The target, a DUF6036 domain-containing protein from a Gemmatimonadales bacterium, had this sequence: MLPLESLIRDLNERGGRYVVVGGLAVVLHGHLRATGDIDLVVDLAPEQVDRTLAALEGAGFQPYLPVAPTHFADPAKRAVWVREQGMVVFSLRPRSGVPMVDLFLEHPMPFDQLWARSVVVNLRGVAVRIASIDDLIALKRQAGRPEDLTDAEALTEIKRLRAEQP

The starting design was a 66-residue minibinder: RFAGYDLTDLMAKIVLAVHDPRLEDELAEIHRDTGDPELRRELERTLPQIREIRRAYERGERPRFR

This is the structural model for those sequences.
């Protein structure tokens, strides 16, 4: 089982609340392109962070920065990383080297709404929770880089085509 | 939906092929075997991207395609 599949299975089994965003969610909505990283928005409530960190550890992921994973659990540490170092994500990688997992340090939109609108897709028998197409478009426009706007345009077209199919 | 191929299976292969060369080989076989011009075009664009991402990871770098 690949590290991506193991991580998602472990998150699901531990009851971790996560929503996949970024390029993986774009492809899983039907825009065929390569993507390498796993971008997660996770519930930042303390018990949920514990579940997420346990799933990451169990799947063999360790922080890219030379810090203990429990630093992500500390809201004060997250705030320092965002405010003083301009960080957007806390990155982890498996001992095997791939893929990089990026955890958002702050929610880019209200988490309970992102979660409630999220959808589940099947990835080779693993249930993967991804952002709704509308939320993913919004997140891509918020990010605003040329590549993100290209993704937003592709997702907008997919949404239009879905509405036209009987 | 592409002639004879389930879109869900193609998406799974594409997202996982950066981590598993066997899945890249399967996509290359699909590219070679497909008569669907749209699927051929998508795989001609996507397969080089998959290779670039895997090479970046093999070099210990963050891939260019995210």
């Amino acid at each position: 089982m690949l590290p991506l599949e193991s991580l998602i299975r472990d998150l699901n089994e531990r009851g971790g609340r996560y929503v996949v965003v970024g390029g993986l969610a774009v492809v899983l909505h039907g825009h065929l392109r390569a993507t390498g990283d796993i971008d997660l928005v996770v519930d930042l409530a303390p018990e949920q962070v514990d579940r997420t960190l346990a799933a990451l550890e169990g799947a063999g992921f360790q922080p890219y920065l030379p810090v203990a994973p429990t630093h992500f659990a500390d809201p004060a540490k997250r705030a320092v990383w965002v405010r003083e170092q301009g960080m957007v994500v806390f990155s982890l990688r498996p001992r095997s080297g791939v893929p990089m997992v990026d955890l958002f340090l702050e929610h880019p939109m209200p988490f309970d709404q992102l979660w409630a609108r999220s959808v589940v897709v099947n990835l080779r028998g693993v249930a993967v929770r991804i952002a709704s197409i509308d939320d993913l478009i919004a997140l891509k426009r918020q990010a605003g880089r040329p590549e993100d706007l290209t993704d937003a345009e592709a997702l907008t077209e997919i949404k239009r085509l879905r509405a036209e199919q009987p | 939906r592409f002639a004879g191929y389930d879109l869900t299976d193609l998406m799974a292969k594409i997202v996982l092929a950066v981590h598993d060369p066997r899945l890249e080989d399967e996509l290359a076989e699909i590219h070679r075997d497909t008569g669907d011009p749209e699927l051929r075009r998508e795989l001609e664009r996507t397969l080089p991207q998959i290779r670039e991402i895997r090479r970046a990871y093999e070099r210990g770098e963050r891939p260019r395609f995210r």

The site centred on a target loop running from G30 to D37, with the nonpolar L32 near one end and the acidic D37 at the other. Around it lay helical residues L24, V27 and L28, the chain's start at L2, and the stretches V98 to D102 and N122 to R124. The binder approached with its first and third helices and its C-terminal tail.

All structures and binding changes described here were computed, and none was checked by experiment. Each candidate carried two swaps in the binder and was compared with the baseline, the best design up to that point.

## Candidate 1

H19->Y changed a first-helix residue lying against target L2 and P99. Y57->F removed a third-helix hydroxyl, from a tyrosine that touched target V98 and P99 and hydrogen-bonded to D37 and the G36 and M100 backbones. In silico, the candidate matched the baseline and was set aside. Y19 additionally reached target P3 and L4, while F57 kept only packing against G36 and V98. Added surface may have offset the lost hydrogen bonds.

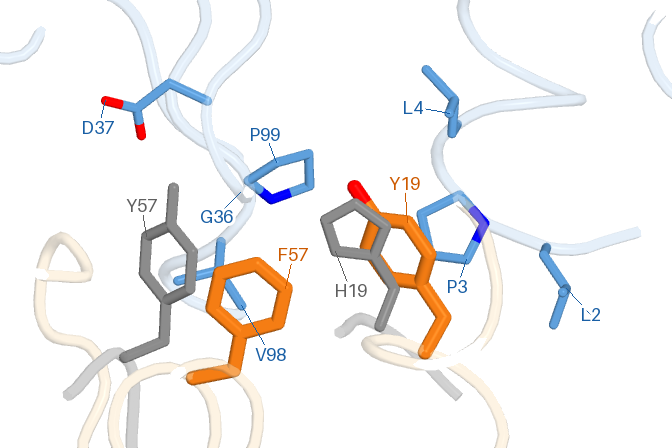
Y57->F and H19->Y near target L2, G36, D37 and P99, with old side chains gray, new ones orange and target residues blue. Here and below, any dashes link polar atoms that lie close in one sampled model; the text counts only contacts that most of the models share.

## Candidate 2

I14->V shortened a first-helix contact with target L32, and F65->Y altered a tail residue that grazed target A34 to G36. Predicted binding held level, so the baseline stayed. V14 only brushed the target, Y65 made a backbone-to-backbone hydrogen bond with target G36, and binder R66 lost its bond to target T35. These small changes may have cancelled.

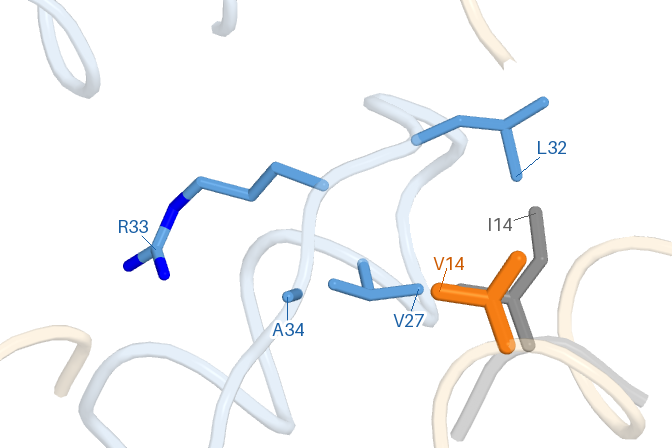
I14->V beside target V27, L32, R33 and A34.

## Candidate 3

Both swaps fell in the third helix: I53->Q, where isoleucine rested on target A34 to G36, and Y57->V, where tyrosine bridged target G36, D37 and V98 to M100. The pair underperformed in silico and was dropped. Q53 scarcely met the loop, and V57 retained only target V98. Valine was probably too short to replace the ring, although the polar glutamine may have shared the blame.

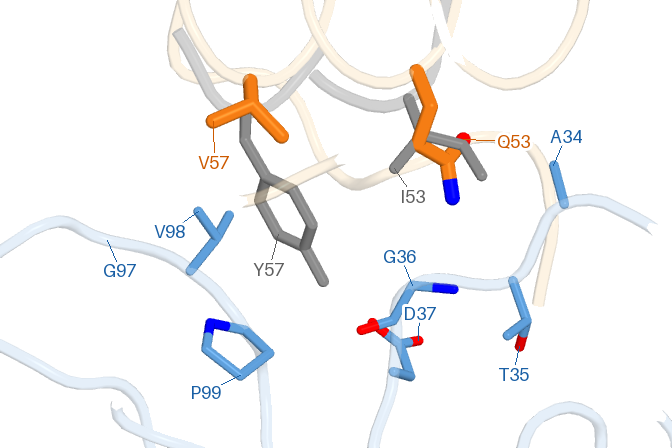
Y57->V and I53->Q with target A34 to D37 and G97 to P99.

## Candidate 4

M11->Y replaced a first-helix methionine nestled against target V27 and L28, while L23->H changed a second-helix residue at the fringe of target R124. This candidate underperformed by a wide margin in silico and was discarded. Y11 met target L24, V27 and T35, H23 made no lasting contact, and binder L16, H19 and Y57 each lost a partner. A rigid ring in place of flexible methionine may have shifted the binder.

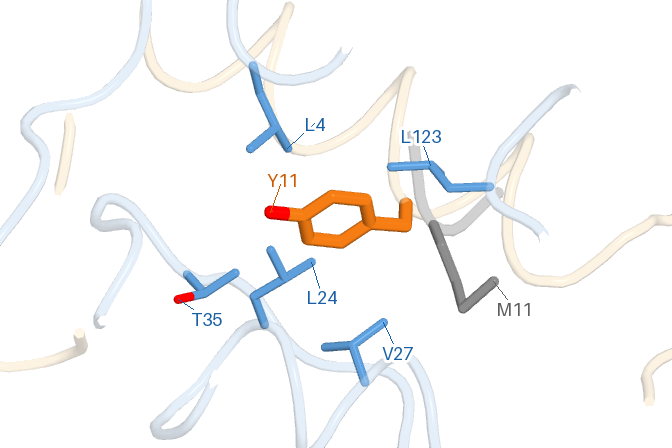
M11->Y near target L24, V27 and T35, with the old binder superimposed on the new pose.

## Candidate 5

T8->E lengthened a first-helix residue that hardly reached target N122. T46->V exchanged a hydroxyl for a methyl in the third helix, against target R33 and A34. The candidate outperformed the baseline in silico, and both swaps were carried forward. E8 lay against target N122 and hydrogen-bonded to it, while V46 packed against target L32 and R33. Longer polar reach and a better nonpolar match could each have helped.

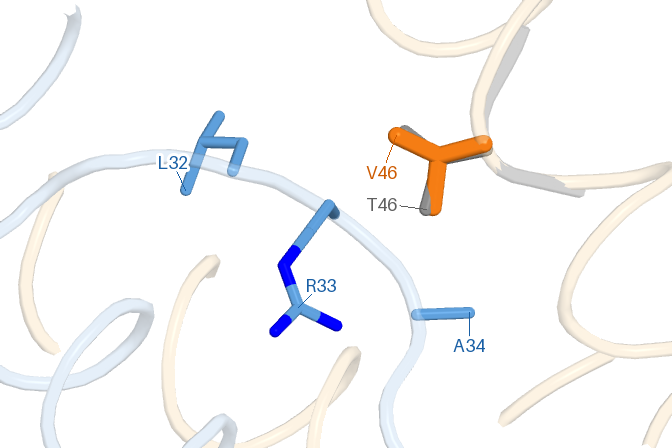
T46->V beside target L32, R33 and A34.

## Candidate 6

L7->Y enlarged a first-helix residue that lightly touched target L32. R62->L removed a tail arginine that formed salt bridges with target D37 and D102, hydrogen-bonded to S91 and leaned on M100. In silico the result underperformed, leaving the baseline in place. Y7 gained a hydrogen bond to the target G30 backbone, but L62 offered only packing against target Y64 and M100, and binder E8 left target N122. Losing the charge between two aspartates was the likeliest cost.

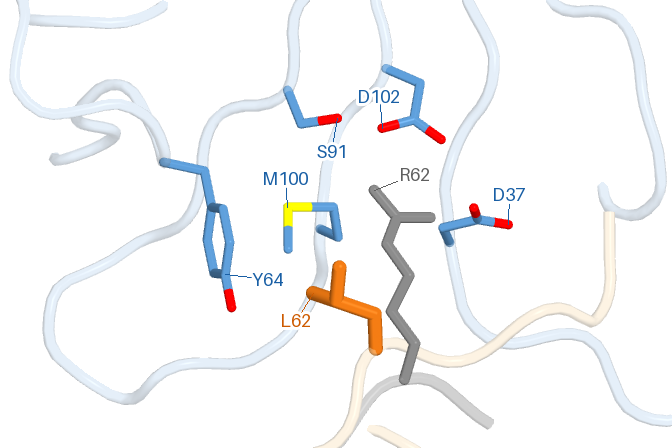
R62->L among target D37, Y64, S91, M100 and D102.

## Candidate 7

R1->M changed the binder's first residue, which had no persistent target contact, and D20->E extended a loop residue touching target L2. The prediction was essentially unchanged, and neither swap was kept. M1 remained free and E20 still met target L2, suggesting that these conservative or peripheral changes mattered little.

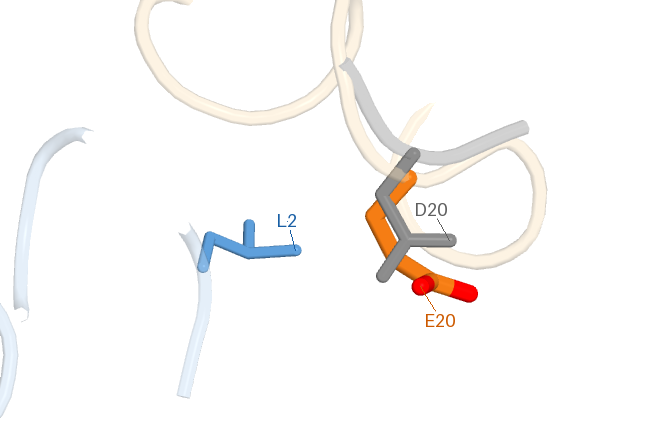
D20->E next to target L2.

## Candidate 8

V46->D put a charge where valine contacted target L32 and R33. R66->W replaced the terminal arginine, which paired with target D37 and D39 but sat near the like-charged R145. The candidate underperformed heavily in silico and was rejected. D46 touched only target R33, and W66 lay against R145. Binder R45 and E8 also lost their hydrogen bonds to target L32 and N122. A carboxylate probably suited the leucine's neighbourhood poorly, though the lost salt bridges confounded that reading.

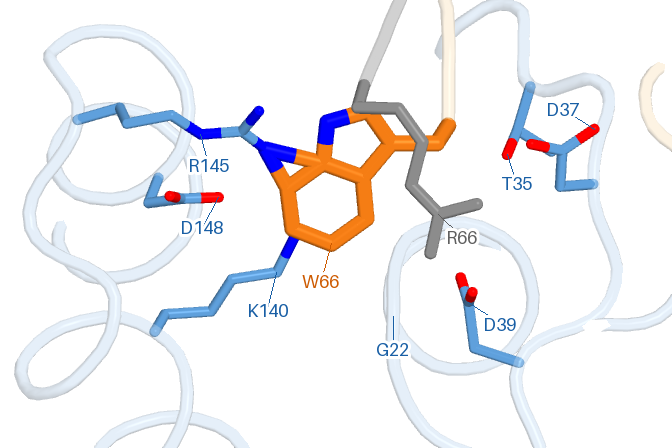
R66->W near target D37, D39 and R145, with the old binder superimposed on the new pose.

## Candidate 9

L23->S shrank the residue grazing target R124. Q49->E charged a third-helix glutamine that touched target A34 and hydrogen-bonded to its backbone. The two designs ran even in silico, and the baseline remained. S23 still skirted target R124, and E49 preserved the backbone bond. Glutamate's similar shape plausibly let it stand in for glutamine, while gains and losses elsewhere seemed to balance.

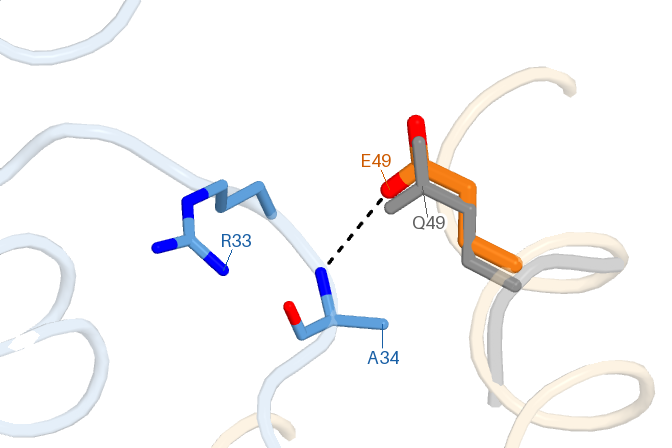
Q49->E beside target R33 and A34.

## Candidate 10

H19->Y and Y57->F were tried again, now alongside E8 and V46. Here H19 touched target P99, while Y57 contacted target G36 and V98 and hydrogen-bonded to G36 and D37. Again the pair was on a par with the baseline in silico and was not retained. Y19 spread over target L2 to L4 and P99, and F57 over G36, V98 and P99. The tyrosine's hydrogen bonds appeared dispensable, at least in this pairing.

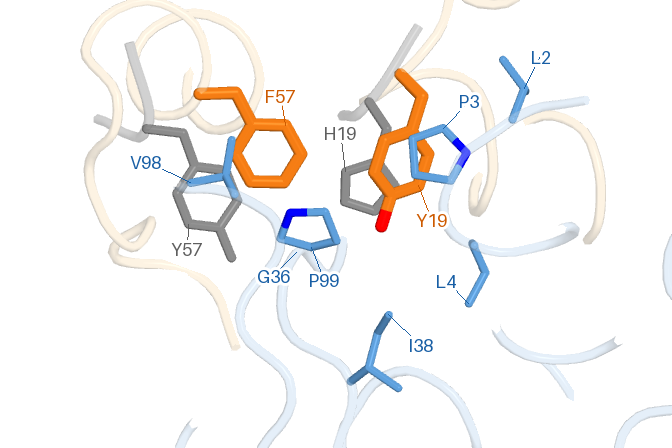
H19->Y and Y57->F with target L2 to L4, G36, V98 and P99.

## Candidate 11

R45->D and Q49->F replaced two third-helix residues that hydrogen-bonded to the target backbone, at L32 and A34 respectively. The baseline stood, as this candidate underperformed it in silico. D45 lost steady contact and F49 merely brushed target A34. Exposed backbone needs polar partners within reach, and aspartate was probably too short, while phenylalanine had no polar group to offer.

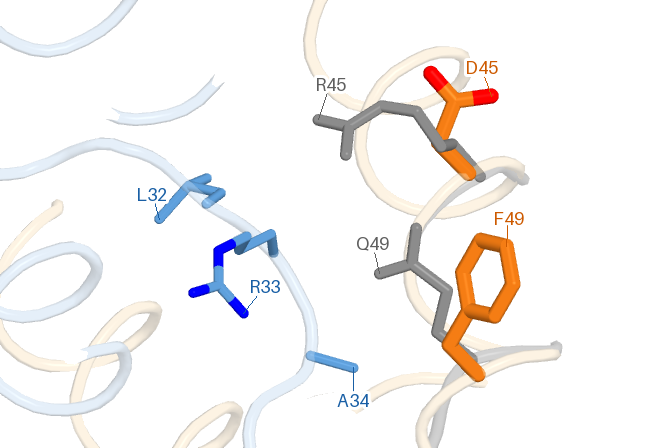
Q49->F and R45->D along target L32, R33 and A34.

## Candidate 12

L23->F placed a ring at the edge of target R124, and R66->Y removed the arginine paired with target D37 and D39. No clear difference emerged in silico, and both swaps were left behind. F23 settled against target R124, whereas Y66 only skimmed R33. The terminal salt bridges thus looked expendable, perhaps because repulsion from target R145 went with them or because F23 compensated. This made D46 the stronger suspect in candidate 8.

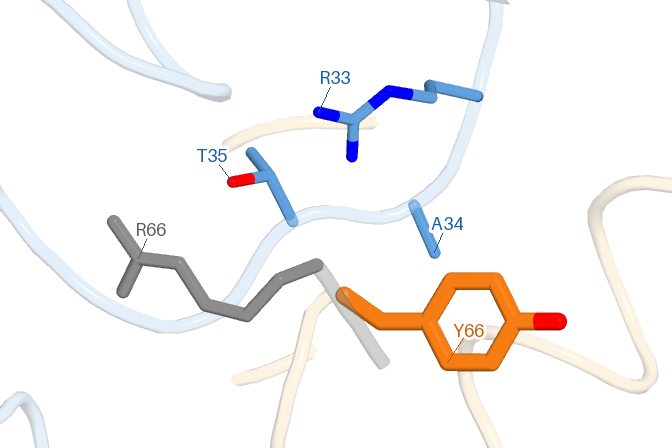
R66->Y near target R33, A34 and T35, with the old binder superimposed on the new pose.

## Candidate 13

H19->Y, at the contact with target P99, was combined with V46->T, which restored threonine where valine met target L32 and R33. The combination underperformed in silico and was abandoned. Y19 gained packing and a hydrogen bond to the target G36 backbone, but T46 traded target L32 for A34. Since Y19 had been tolerated twice, the result pointed to the value of a nonpolar residue at position 46.

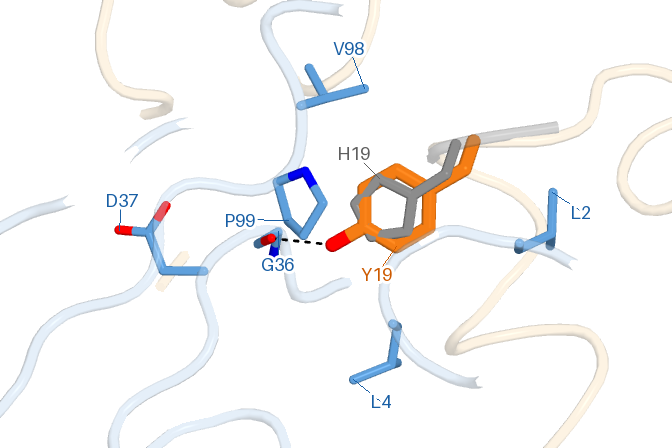
H19->Y among target L2, L4, G36, V98 and P99.

## Candidate 14

I53->V trimmed the residue resting on target A34 to G36, and Y57->F again removed the hydroxyl from a residue bonded to target G36 and D37. In silico this pair outperformed the baseline and replaced it. V53 touched the loop only lightly, F57 covered target G36, V98 and P99, and binder F65 and R66 gained packing against target A34 and D37. F57 had brought no gain alongside Y19, so the smaller V53 may have let ring and tail settle together, but neither swap was tested alone.

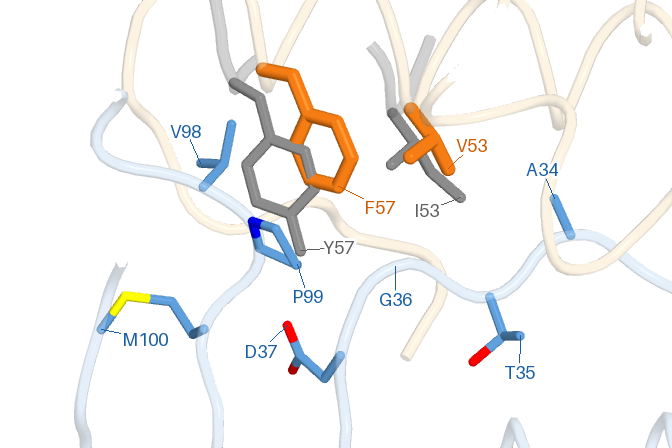
Y57->F and I53->V with target A34 to D37 and V98 to M100.

## Candidate 15

I50->W added bulk to a third-helix residue just reaching target A34. R62->N removed the arginine engaging target D37, D102, S91 and M100. A large underperformance in silico ruled the candidate out. W50 lay against target A34, but N62 had no stable partner. As with leucine earlier, a short neutral residue could not bridge the aspartates, which likely explained much of the loss, though tryptophan's bulk may have added to it.

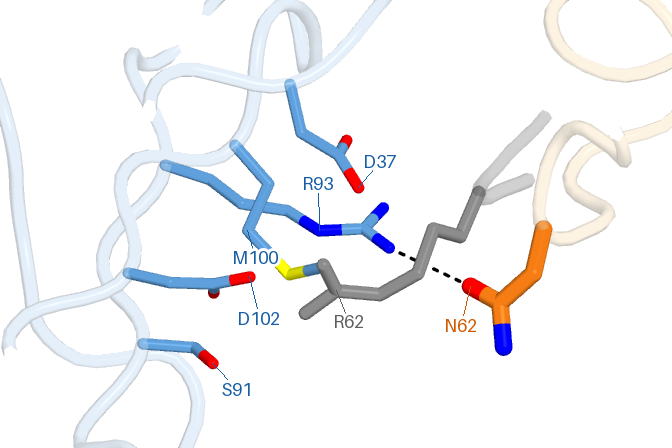
R62->N near target D37, S91, M100 and D102.

## Candidate 16

F2->Y added a hydroxyl to an N-terminal ring touching target L32, and H19->Y revisited the contact with target L2 and P99. The candidate tied with the baseline in silico and was not adopted. Y2 kept target L32, and Y19 again added P3 and L4. That extra contact brought no predicted gain, perhaps because it lay at the interface's rim.

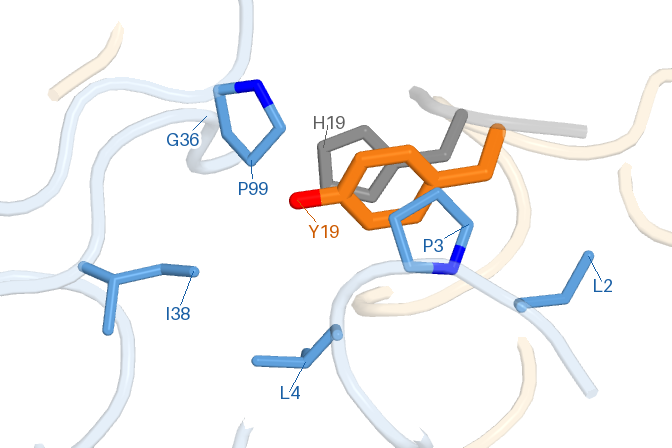
H19->Y with target L2, P3, L4 and P99.

## Candidate 17

L7->V shortened the residue grazing target L32, and Q49->F removed the hydrogen bond to the target A34 backbone. The candidate sharply underperformed in silico, so the baseline was kept. No reliable binding pose emerged, leaving no contacts to explain the result. F49 had now featured in two losses, though valine's weaker preference for helices could also have mattered.

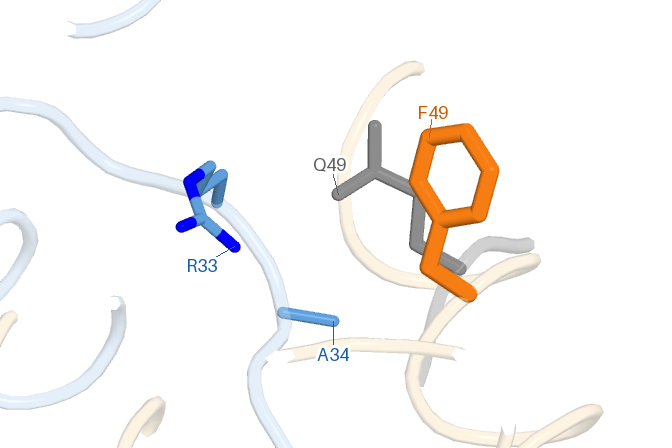
Q49->F beside target R33 and A34.

## What the predictions favored

The best design was candidate 14, carrying T8->E, T46->V, I53->V and Y57->F. It far outperformed the starting design in silico, with a confidently modelled interface.

Its sequence was: RFAGYDLEDLMAKIVLAVHDPRLEDELAEIHRDTGDPELRRELERVLPQIREVRRAFERGERPRFR

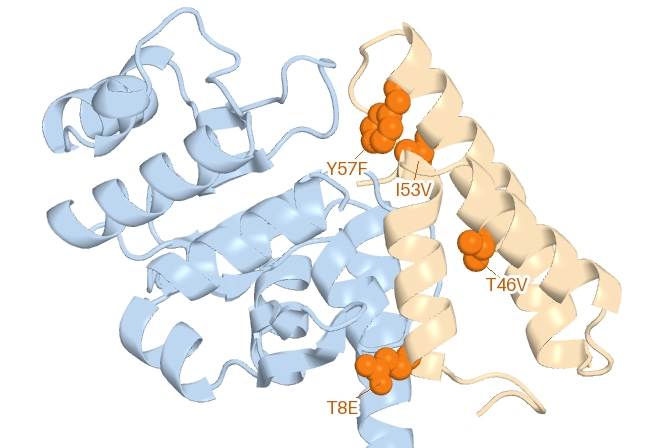
The final complex, with the target pale blue, the binder pale orange and side chains that differ from the start as orange spheres.

The predictions favored a binder that met the target's G30 to D37 loop with both nonpolar and polar groups. Binder F2, I14 and V46 gathered around target L32, with valine preferred to threonine or aspartate at 46. R45 and Q49 supplied hydrogen bonds to the loop's backbone, and glutamate was tolerated at 49. Further along, a small nonpolar residue at 53 worked with an aromatic ring at 57 over target G36, V98 and P99.

On one flank, the models favored a long, positive side chain at binder position 62, between target D37 and D102. On the other, binder M11, V15 and L16 covered the nonpolar patch around target L24, V27, L28 and L123, while E8 reached N122. Binder positions 1, 2, 19, 20, 23 and 66 each accepted some change without predicted benefit.

Because swaps came in pairs, the cautions remained inferences. The predictions argued most consistently against a neutral residue at 62, a polar one at 46 and phenylalanine at 49, and more tentatively against aspartate at 45, tyrosine at 11, replacing L7, or glutamine at 53 with valine at 57.